The target is a HigA family addiction module antidote protein from an Alphaproteobacteria bacterium.

Target sequence: MAINRKDLDAGVVDFAGLVSGEKIAPIHPGEILGEMIRSRNITPYRVAKDTKMPLTRLTAILGGSRAITADTSIRLGKYFGQGPAFWLNLQAAYGIRKALADEDAFQGIEPLVESG

Starting nanobody, numbered sequentially along the chain: EVQLQASGGGFVQPGGSLRLSCAASGSTSSIYAVGWFRQAPGKEREFVSAIIFGRRDFSYYADSVKGRFTISRDNSKNTVYLQMNSLRAEDTATYYCAPDSEMDDPDDFKYWGQGTQVTVSS

Co-folded model of the target and the binder:
Amino acid sequence: MAINRKDLDAGVVDFAGLVSGEKIAPIHPGEILGEMIRSRNITPYRVAKDTKMPLTRLTAILGGSRAITADTSIRLGKYFGQGPAFWLNLQAAYGIRKALADEDAFQGIEPLVESG
Amino acid sequence: EVQLQASGGGFVQPGGSLRLSCAASGSTSSIYAVGWFRQAPGKEREFVSAIIFGRRDFSYYADSVKGRFTISRDNSKNTVYLQMNSLRAEDTATYYCAPDSEMDDPDDFKYWGQGTQVTVSS
């Protein structure tokens, strides 16, 4: 297991941290998806129909109350030409950033020490 | 179970304005969006506008109403509004509002209520 792969991911996480000395609330990938749909001049109804998913699934994601699953990520990725993991990766990043906003929840967890 | 009731229709001259209301009653915890639809006599029901509830609401419009209609909601009430400006004769229709759970199939609109009549005439 290469620690350097996590350093590459940490570089991405650094961009998700603090911007101006105040924390910026993490943006649910549904907000990003909503802006993309609007910028393409289409509606959630057309997206749900064309991707063959229930409209309520899509609207809940757009509103930020439902996570993007692998199934949804594959459908959206095919529809918008972004590859199957694009939206799932945004969801995962959002989940980590949101969880880390509670700085006290993970206090005291130490890395594993393998020396006796 | 949720019930949505549209109101606020009326008679207006071309170029005039009206504001429609869509009031919710019952359980709204599973509603993430409200849509407005309209139906003129002898025509099929057509999409007008929708609002997706979230940290920032997203609004969507049919091409025929973009720039003239604005959808919004009152955060202190379970009410969605459709502000209709620059009304035209072709906007004459019965207007209905529906939750996202009732929008997947236009034939599922049996729970949409009676609608509200908008008549634009000179």
């Amino acid at each position: 297991m290469a620690i350097n792969r996590k350093d590459l991911d940490a570089g991405v996480v650094d961009f998700a941290g603090l911007v101006s000395g105040e924390k910026i609330a993490p943006i649910h990938p549904g907000e990003i998806l909503g802006e993309m749909i609007r910028s393409r001049n289409i509606t959630p109804y057309r997206v749900a129909k064309d991707t063959k998913m229930p409209l309520t699934r899509l609207t809940a994601i757009l509103g930020g109350s439902r996570a993007i699953t692998a199934d949804t990520s594959i459908r959206l990725g095919k529809y918008f030409g972004q590859g199957p993991a694009f939206w799932l990766n945004l969801q995962a990043a959002y989940g980590i950033r949101k969880a880390l906003a509670d700085e006290d929840a993970f206090q005291g967890i130490e890395p594993l020490v393998e020396s006796g | 179970e949720v019930q949505l009731q549209a109101s606020g229709g009326g008679f207006v001259q071309p170029g005039g304005s009206l504001r429609l209301s869509c009031a919710a009653s019952g359980s709204t915890s599973s509603i993430y969006a409200v849509g407005w639809f309209r139906q003129a006599p002898g025509k099929e029901r057509e999409f007008v506008s929708a609002i997706i509830f979230g940290r920032r609401d997203f609004s969507y419009y049919a091409d025929s109403v973009k720039g003239r209609f604005t959808i919004s909601r009152d955060n202190s009430k379970n009410t969605v509004y459709l502000q209709m400006n620059s009304l035209r004769a072709e906007d004459t229709a019965t207007y209905y509002c529906a939750p996202d759970s009732e929008m997947d199939d236009p034939d599922d609109f049996k729970y949409w209520g009676q609608g509200t009549q908008v008549t634009v005439s000179s």

Every structure and binding outcome here comes from computation, with nothing measured in a lab.

Q: What happens when the nanobody takes on p.Arg55Ser and p.Asp100Lys together?

A: The pair is predicted to weaken binding sharply. Originally, Arg55 in CDR2 forms a salt bridge with the target's Glu31, while Asp100 in CDR3 rests against target Thr56 and hydrogen-bonds to Thr59. Serine removes one charge and lysine reverses the other. The variant cannot be placed reliably, and either mutation could be responsible.

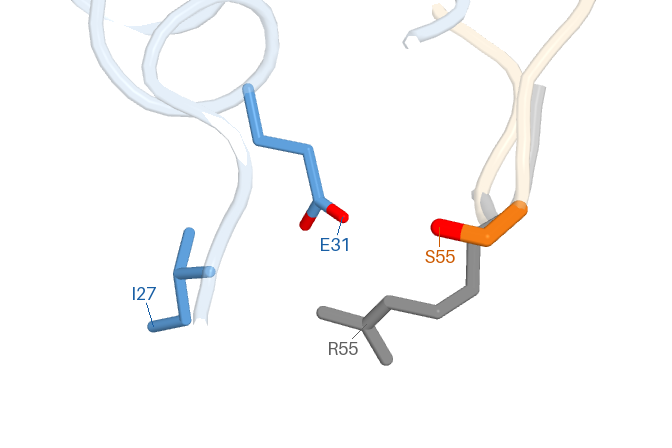
The p.Arg55Ser site by target Ile27 and Glu31, overlaid on the starting pose, with the old side chain gray, the new one orange and target residues blue. Here and below, any dashes link polar atoms that lie close in one sampled model; the description keeps to bonds found in a majority of the models.

Q: How does p.Gly54Tyr fare in CDR2?

A: It is predicted to weaken binding greatly. The nanobody's Gly54 just grazes target Gly63, and with tyrosine there, no dependable pose emerges. The ring may crowd the site, or the loop may need glycine's flexibility.

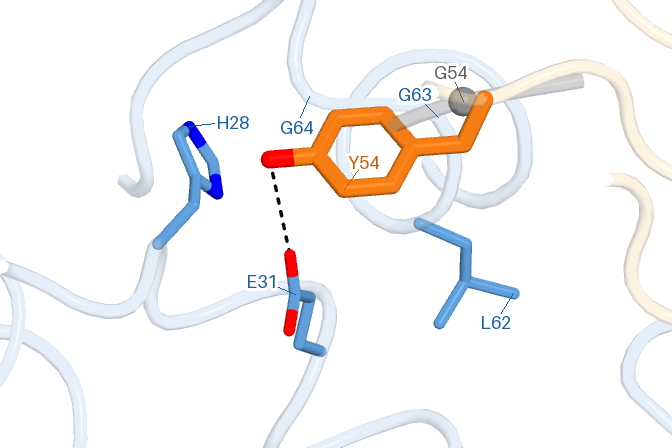
The p.Gly54Tyr site with target His28, Glu31 and Leu62 through Gly64.

Q: What about p.Tyr32Arg with p.Gly54Thr?

A: Predicted binding weakens. Tyr32 in CDR1 originally lies against the target's Thr59, Ala60 and Ser65, an uncharged patch that may suit a ring better than arginine. But threonine also adds a branched side chain near target Gly63, and the resulting pose is too uncertain to separate the effects.

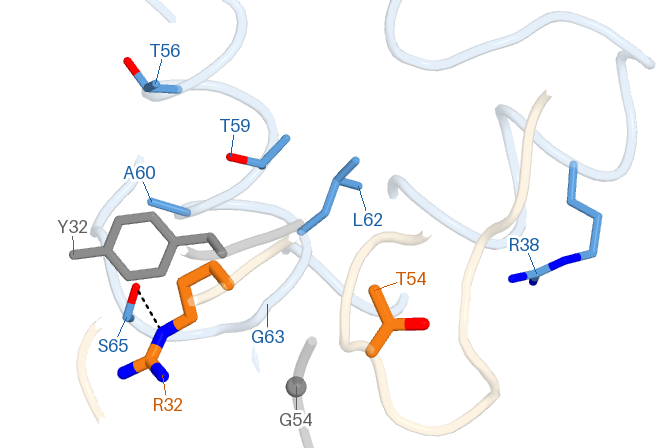
The p.Tyr32Arg and p.Gly54Thr sites near target Thr59, Ala60, Gly63 and Ser65.

Q: What does p.Gly54Phe do?

A: It too is predicted to weaken binding severely. Glycine's light touch on target Gly63 gives way to an unreliable pose. Phenylalanine lacks tyrosine's hydroxyl, so that group is unlikely to explain the earlier result.

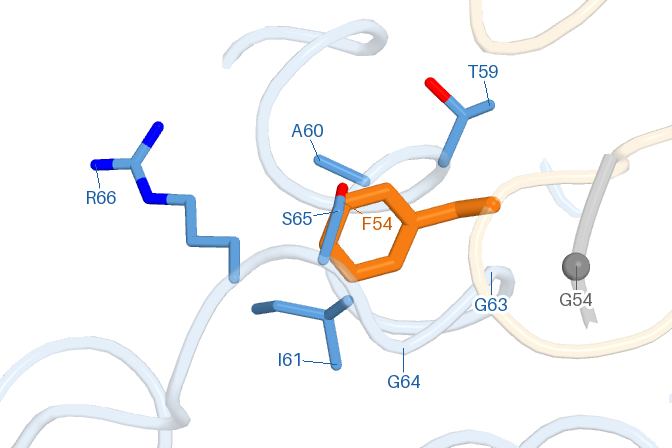
The p.Gly54Phe site overlaid on the starting pose, near target Thr59, Gly63 and Ser65.

Q: How do p.Ala33Gly and p.Phe58Tyr work together?

A: They are predicted to weaken binding substantially. Ala33 in CDR1 originally meets target Thr59, and Phe58 in CDR2 lies along the target's Glu31, Gly34, Glu35 and Arg38. Removing a methyl and adding a hydroxyl are small changes, yet the model no longer settles on a clear complex.

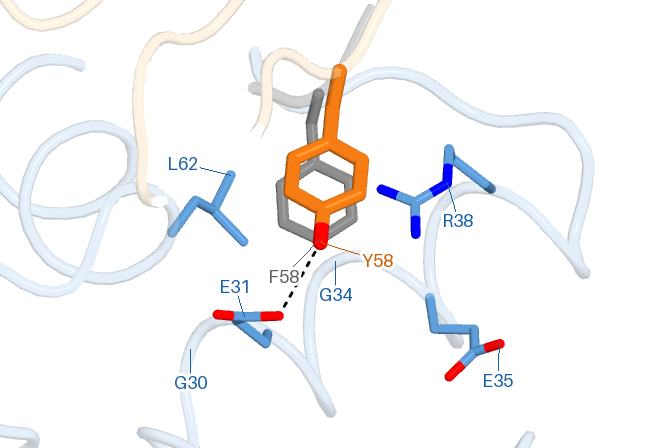
The p.Phe58Tyr site beside target Glu31, Gly34, Glu35 and Arg38.

Q: And p.Tyr32His?

A: This mutation is predicted to strengthen binding, and the variant becomes the current lead. Histidine keeps tyrosine's contacts with target Thr59 and Ala60 but gives up Ser65. A smaller ring may fit more comfortably, though the contacts alone do not explain the gain.

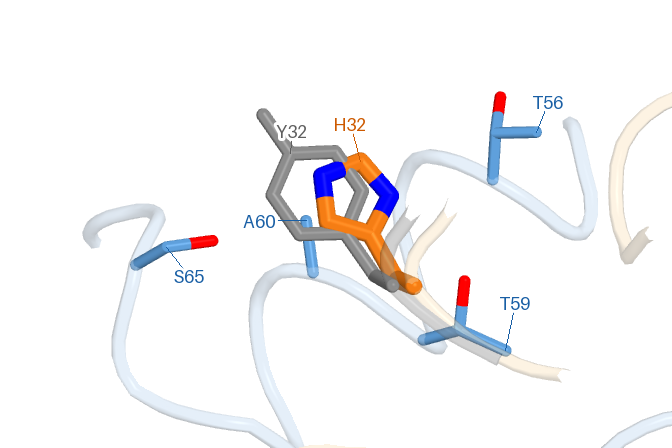
The p.Tyr32His site with target Thr56, Thr59, Ala60 and Ser65.

Q: What does p.Asp100Ser do to the current lead?

A: It is predicted to weaken binding. Like aspartate, serine touches target Thr56 and hydrogen-bonds to Thr59. Elsewhere, however, nanobody His32 loses its packing with target Thr59, Ile52 with Pro44, and Asp104 with Leu55. Aspartate may therefore help position the surrounding loops.

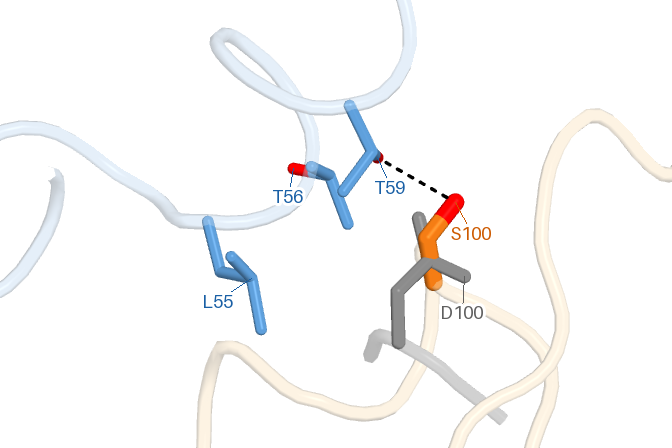
The p.Asp100Ser site with target Leu55, Thr56 and Thr59.

Q: What comes of combining p.Ile52Phe and p.Gly54His?

A: Predicted binding weakens dramatically. In the current lead, Ile52 of CDR2 nestles among the target's Pro44, Thr59 and Leu62, a good match for an aliphatic side chain, while Gly54 skims target Gly63. With rings at both positions, no trustworthy pose remains.

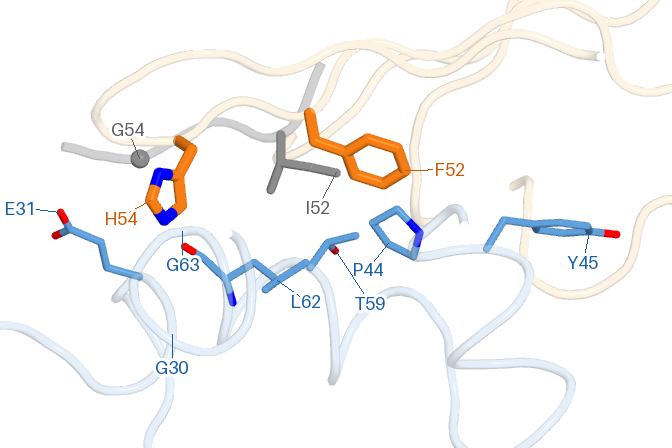
The p.Ile52Phe and p.Gly54His sites near target Pro44, Thr59, Leu62 and Gly63.

Q: How about p.Phe58Tyr alongside p.Asp100Arg?

A: These are predicted to weaken binding by a wide margin. They alter the ring lying along the target helix at Glu31 to Arg38 and the hydrogen-bond partner of target Thr59, leaving the placement uncertain. Neither Tyr58 nor a positive charge at nanobody position 100 has been tried alone, so neither takes sole blame.

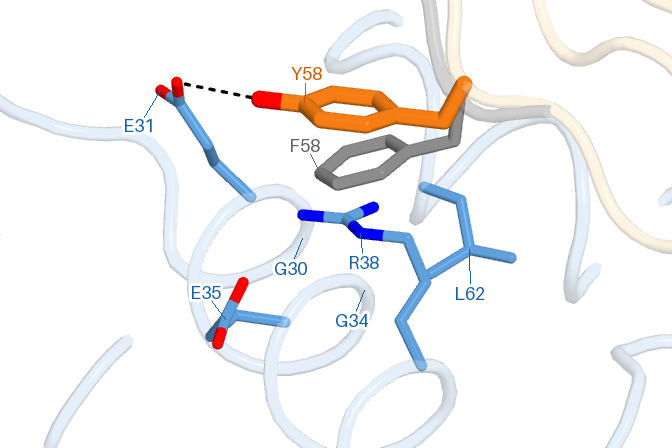
The p.Phe58Tyr site with target Gly30, Glu31, Gly34, Glu35, Arg38 and Leu62.

Q: What does p.Gly54His do on its own?

A: It is predicted to weaken binding heavily, again leaving no reliable pose where glycine had brushed target Gly63. Histidine alone can thus account for the result with p.Ile52Phe, whose own effect stays unknown.

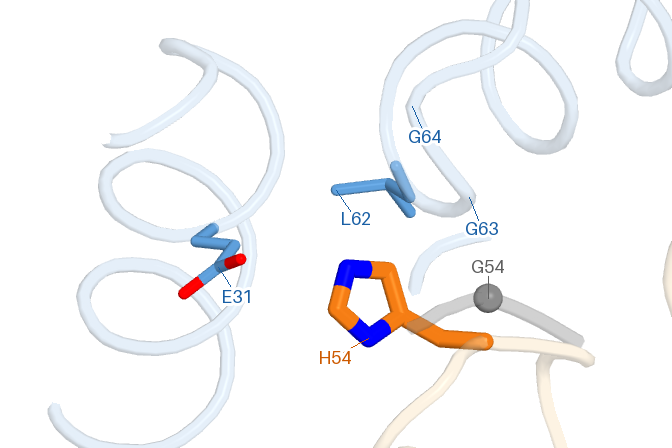
The p.Gly54His site with target Glu31, Leu62, Gly63 and Gly64.

Q: How does a flexible, charged side chain behave there, with p.Gly54Arg?

A: Predicted binding again weakens steeply. Despite the target's acidic Glu31 nearby, no credible arrangement replaces glycine's faint contact with target Gly63. The difficulty apparently extends beyond aromatic rings.

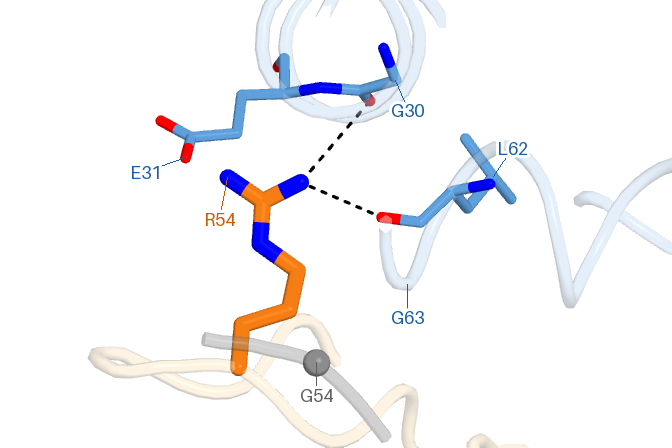
The p.Gly54Arg site with target Gly30, Glu31, Leu62 and Gly63.

Q: What happens next door with p.Phe53Pro?

A: Predicted binding is essentially unchanged, and the current lead stays. Both side chains only graze target Gly63, although nanobody Phe58 loses its contact with target Arg38. The ring at position 53 seems to contribute little.

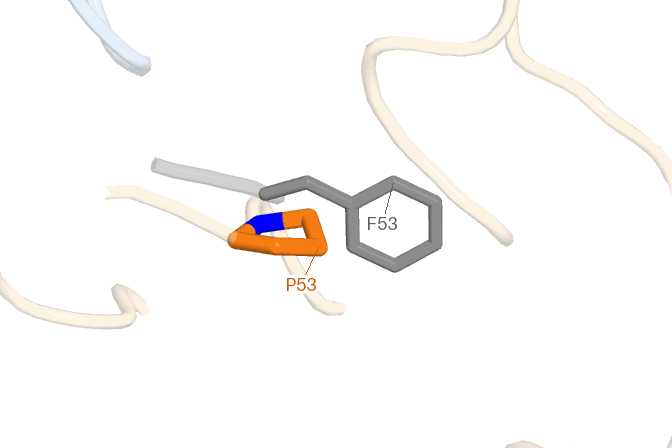
The p.Phe53Pro site, with no target residue close enough to draw.

Q: What is the effect of p.Asp104Asn in CDR3?

A: It leaves predicted binding about level and is not kept. Asparagine retains aspartate's packing against target Leu55 and the hydrogen bond to that residue's backbone, while losing touch with Pro54. The negative charge looks dispensable.

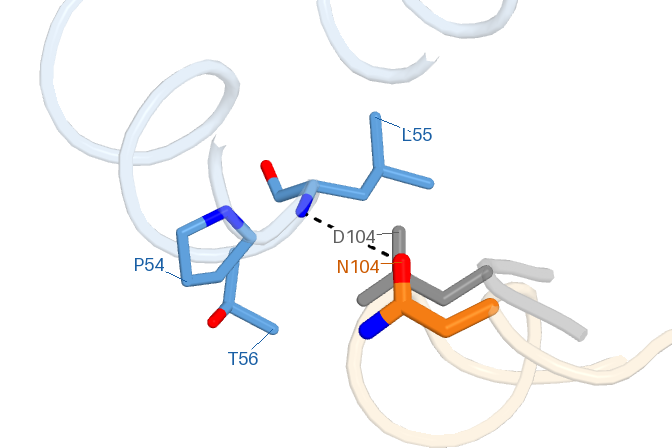
The p.Asp104Asn site with target Pro54, Leu55 and Thr56.

Q: What follows from p.Gly54Pro plus p.Arg56Glu?

A: The combination is predicted to weaken binding. Proline sits more firmly against target Gly63 than glycine does. But Arg56 in CDR2, though close to the target's like-charged Arg38, forms a salt bridge with target Glu35, and glutamate finds no lasting partner. Nanobody Phe58 also loses Glu35. The missing bridge or a stiffer loop could explain the drop.

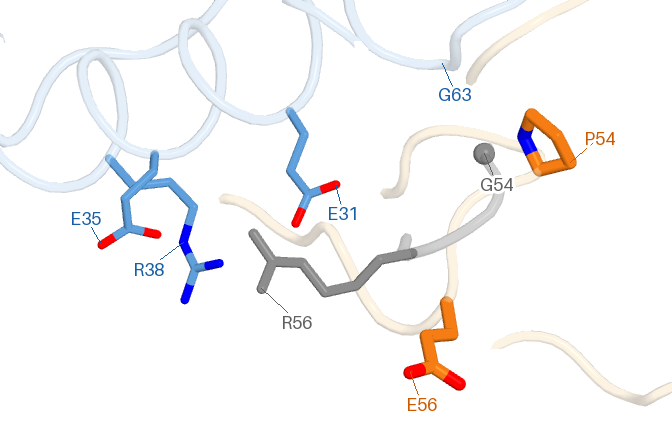
The p.Gly54Pro and p.Arg56Glu sites with target Glu31, Glu35, Arg38 and Gly63.

Q: And p.Asp104Tyr?

A: Predicted binding hardly moves, so the current lead stands. Tyrosine keeps the contact with target Pro54 but gives up Leu55, including the backbone hydrogen bond. Even that bond appears optional here.

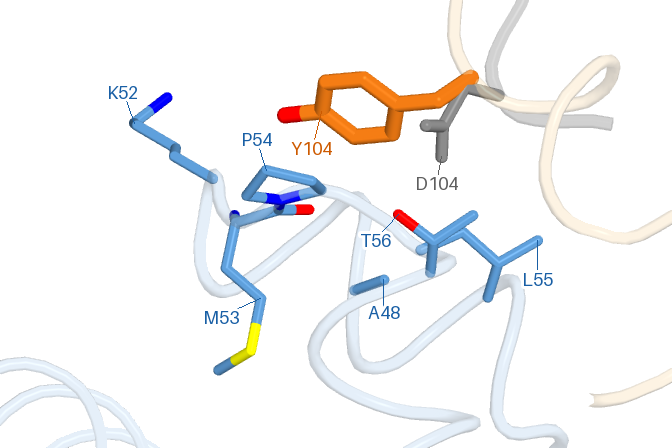
The p.Asp104Tyr site near target Lys52, Pro54, Leu55 and Thr56.

Q: What do p.Phe58Gln and p.Glu102Ala do together?

A: They are predicted to strengthen binding, and both join His32 in the current lead. Glutamine trades the ring's packing along the target helix for a hydrogen bond to the backbone of target Leu62, while nanobody Ile52 loses target Pro44. Position 102 in CDR3 makes no persistent target contact as either residue. The new bond is a plausible cause, but removing a charge from the acidic CDR3 could also matter.

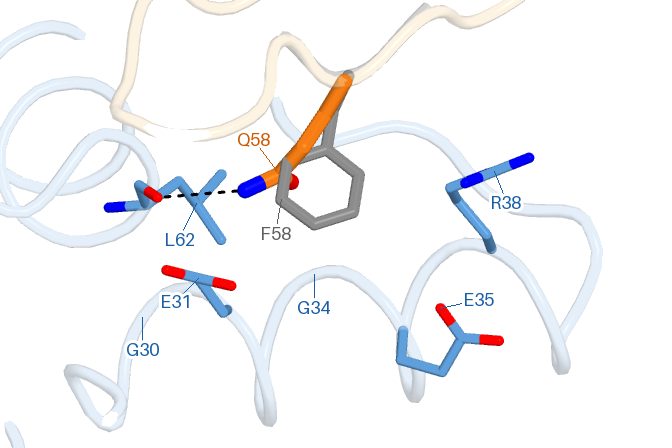
The p.Phe58Gln site near target Gly30, Glu31, Arg38 and Leu62.

Q: How does the current lead respond to p.Phe53Leu with p.Gly54His?

A: This pairing is predicted to weaken binding. Leucine loses phenylalanine's slight contact with target Gly63, while histidine now presses against that residue. Histidine can evidently be accommodated in this setting, so a simple clash is probably not the whole story at nanobody position 54.

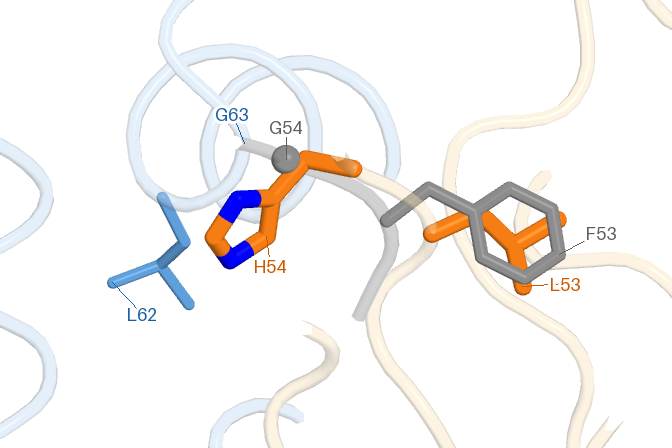
The p.Phe53Leu and p.Gly54His sites with target Leu62 and Gly63.

Q: What about p.Ile31Arg with p.Ser59Leu?

A: These mutations are predicted to strengthen binding, and both are kept. Position 31 in CDR1 has no sustained target contact before or after, and position 59 in CDR2 only brushes target Arg38 either way. The gains appear elsewhere: nanobody Ala50 meets target Tyr45, and Gln58 adds packing against target Leu62 and a hydrogen bond to the Gly30 backbone. The effect is probably indirect, and cannot be assigned to either mutation.

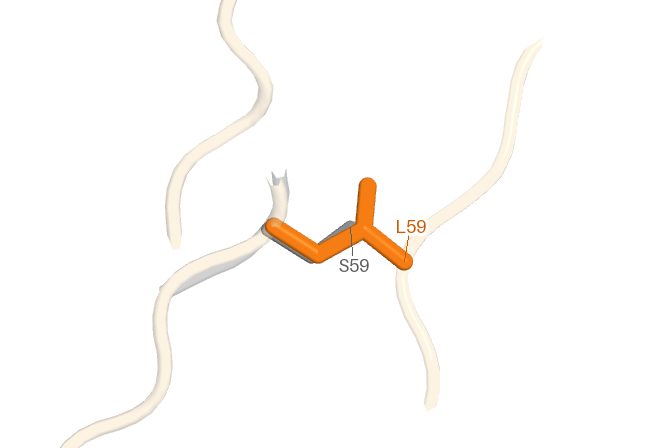
The p.Ser59Leu site, with no target residue near enough to show.

The best design overall carries p.Ile31Arg, p.Tyr32His, p.Phe58Gln, p.Ser59Leu and p.Glu102Ala. It has a confidently modelled interface and is predicted to bind far more strongly than the starting nanobody.

Final sequence: EVQLQASGGGFVQPGGSLRLSCAASGSTSSRHAVGWFRQAPGKEREFVSAIIFGRRDQLYYADSVKGRFTISRDNSKNTVYLQMNSLRAEDTATYYCAPDSAMDDPDDFKYWGQGTQVTVSS

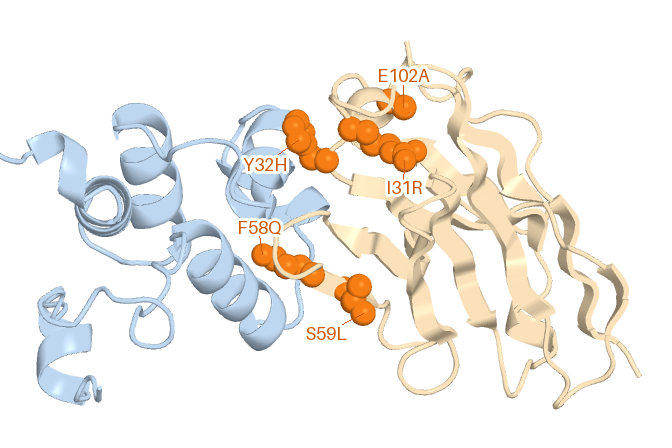
The whole final complex, with the target pale blue, the nanobody pale orange and the mutated side chains as orange spheres.

So what does this target want from a binder? Around its Thr59, the predictions favor compact side chains: His32, Ala33 and Ile52 for packing, and Asp100 for a hydrogen bond. The target's Tyr45 is met by the nanobody's hydrophobic Phe37, Phe47, Ala50 and Met103, while framework Tyr60 covers target Ile37, Arg38 and Pro44. Apart from positions 32 and 100, these preferences rest on modelled contacts rather than isolated mutations.

Polar contacts complete the predicted interface. Nanobody Arg55 pairs with target Glu31, and framework Asp63 and Lys66 hydrogen-bond to target Asn41. At nanobody position 58, the favored design uses glutamine, whose amide bonds to target Arg38 and the backbones of Gly30 and Leu62. Nanobody Asp104 engages target Pro54 through Thr56, but that position and position 53 tolerate quite different residues.

Above all, the predictions favor leaving the nanobody's Gly54 alone, since every variant that replaces it fares worse. They also argue against serine at position 100. More tentatively, because these were only tried in pairs, they discourage a positive charge at 100, tyrosine at 58, and giving up the arginines at 55 and 56 that face the target's glutamates.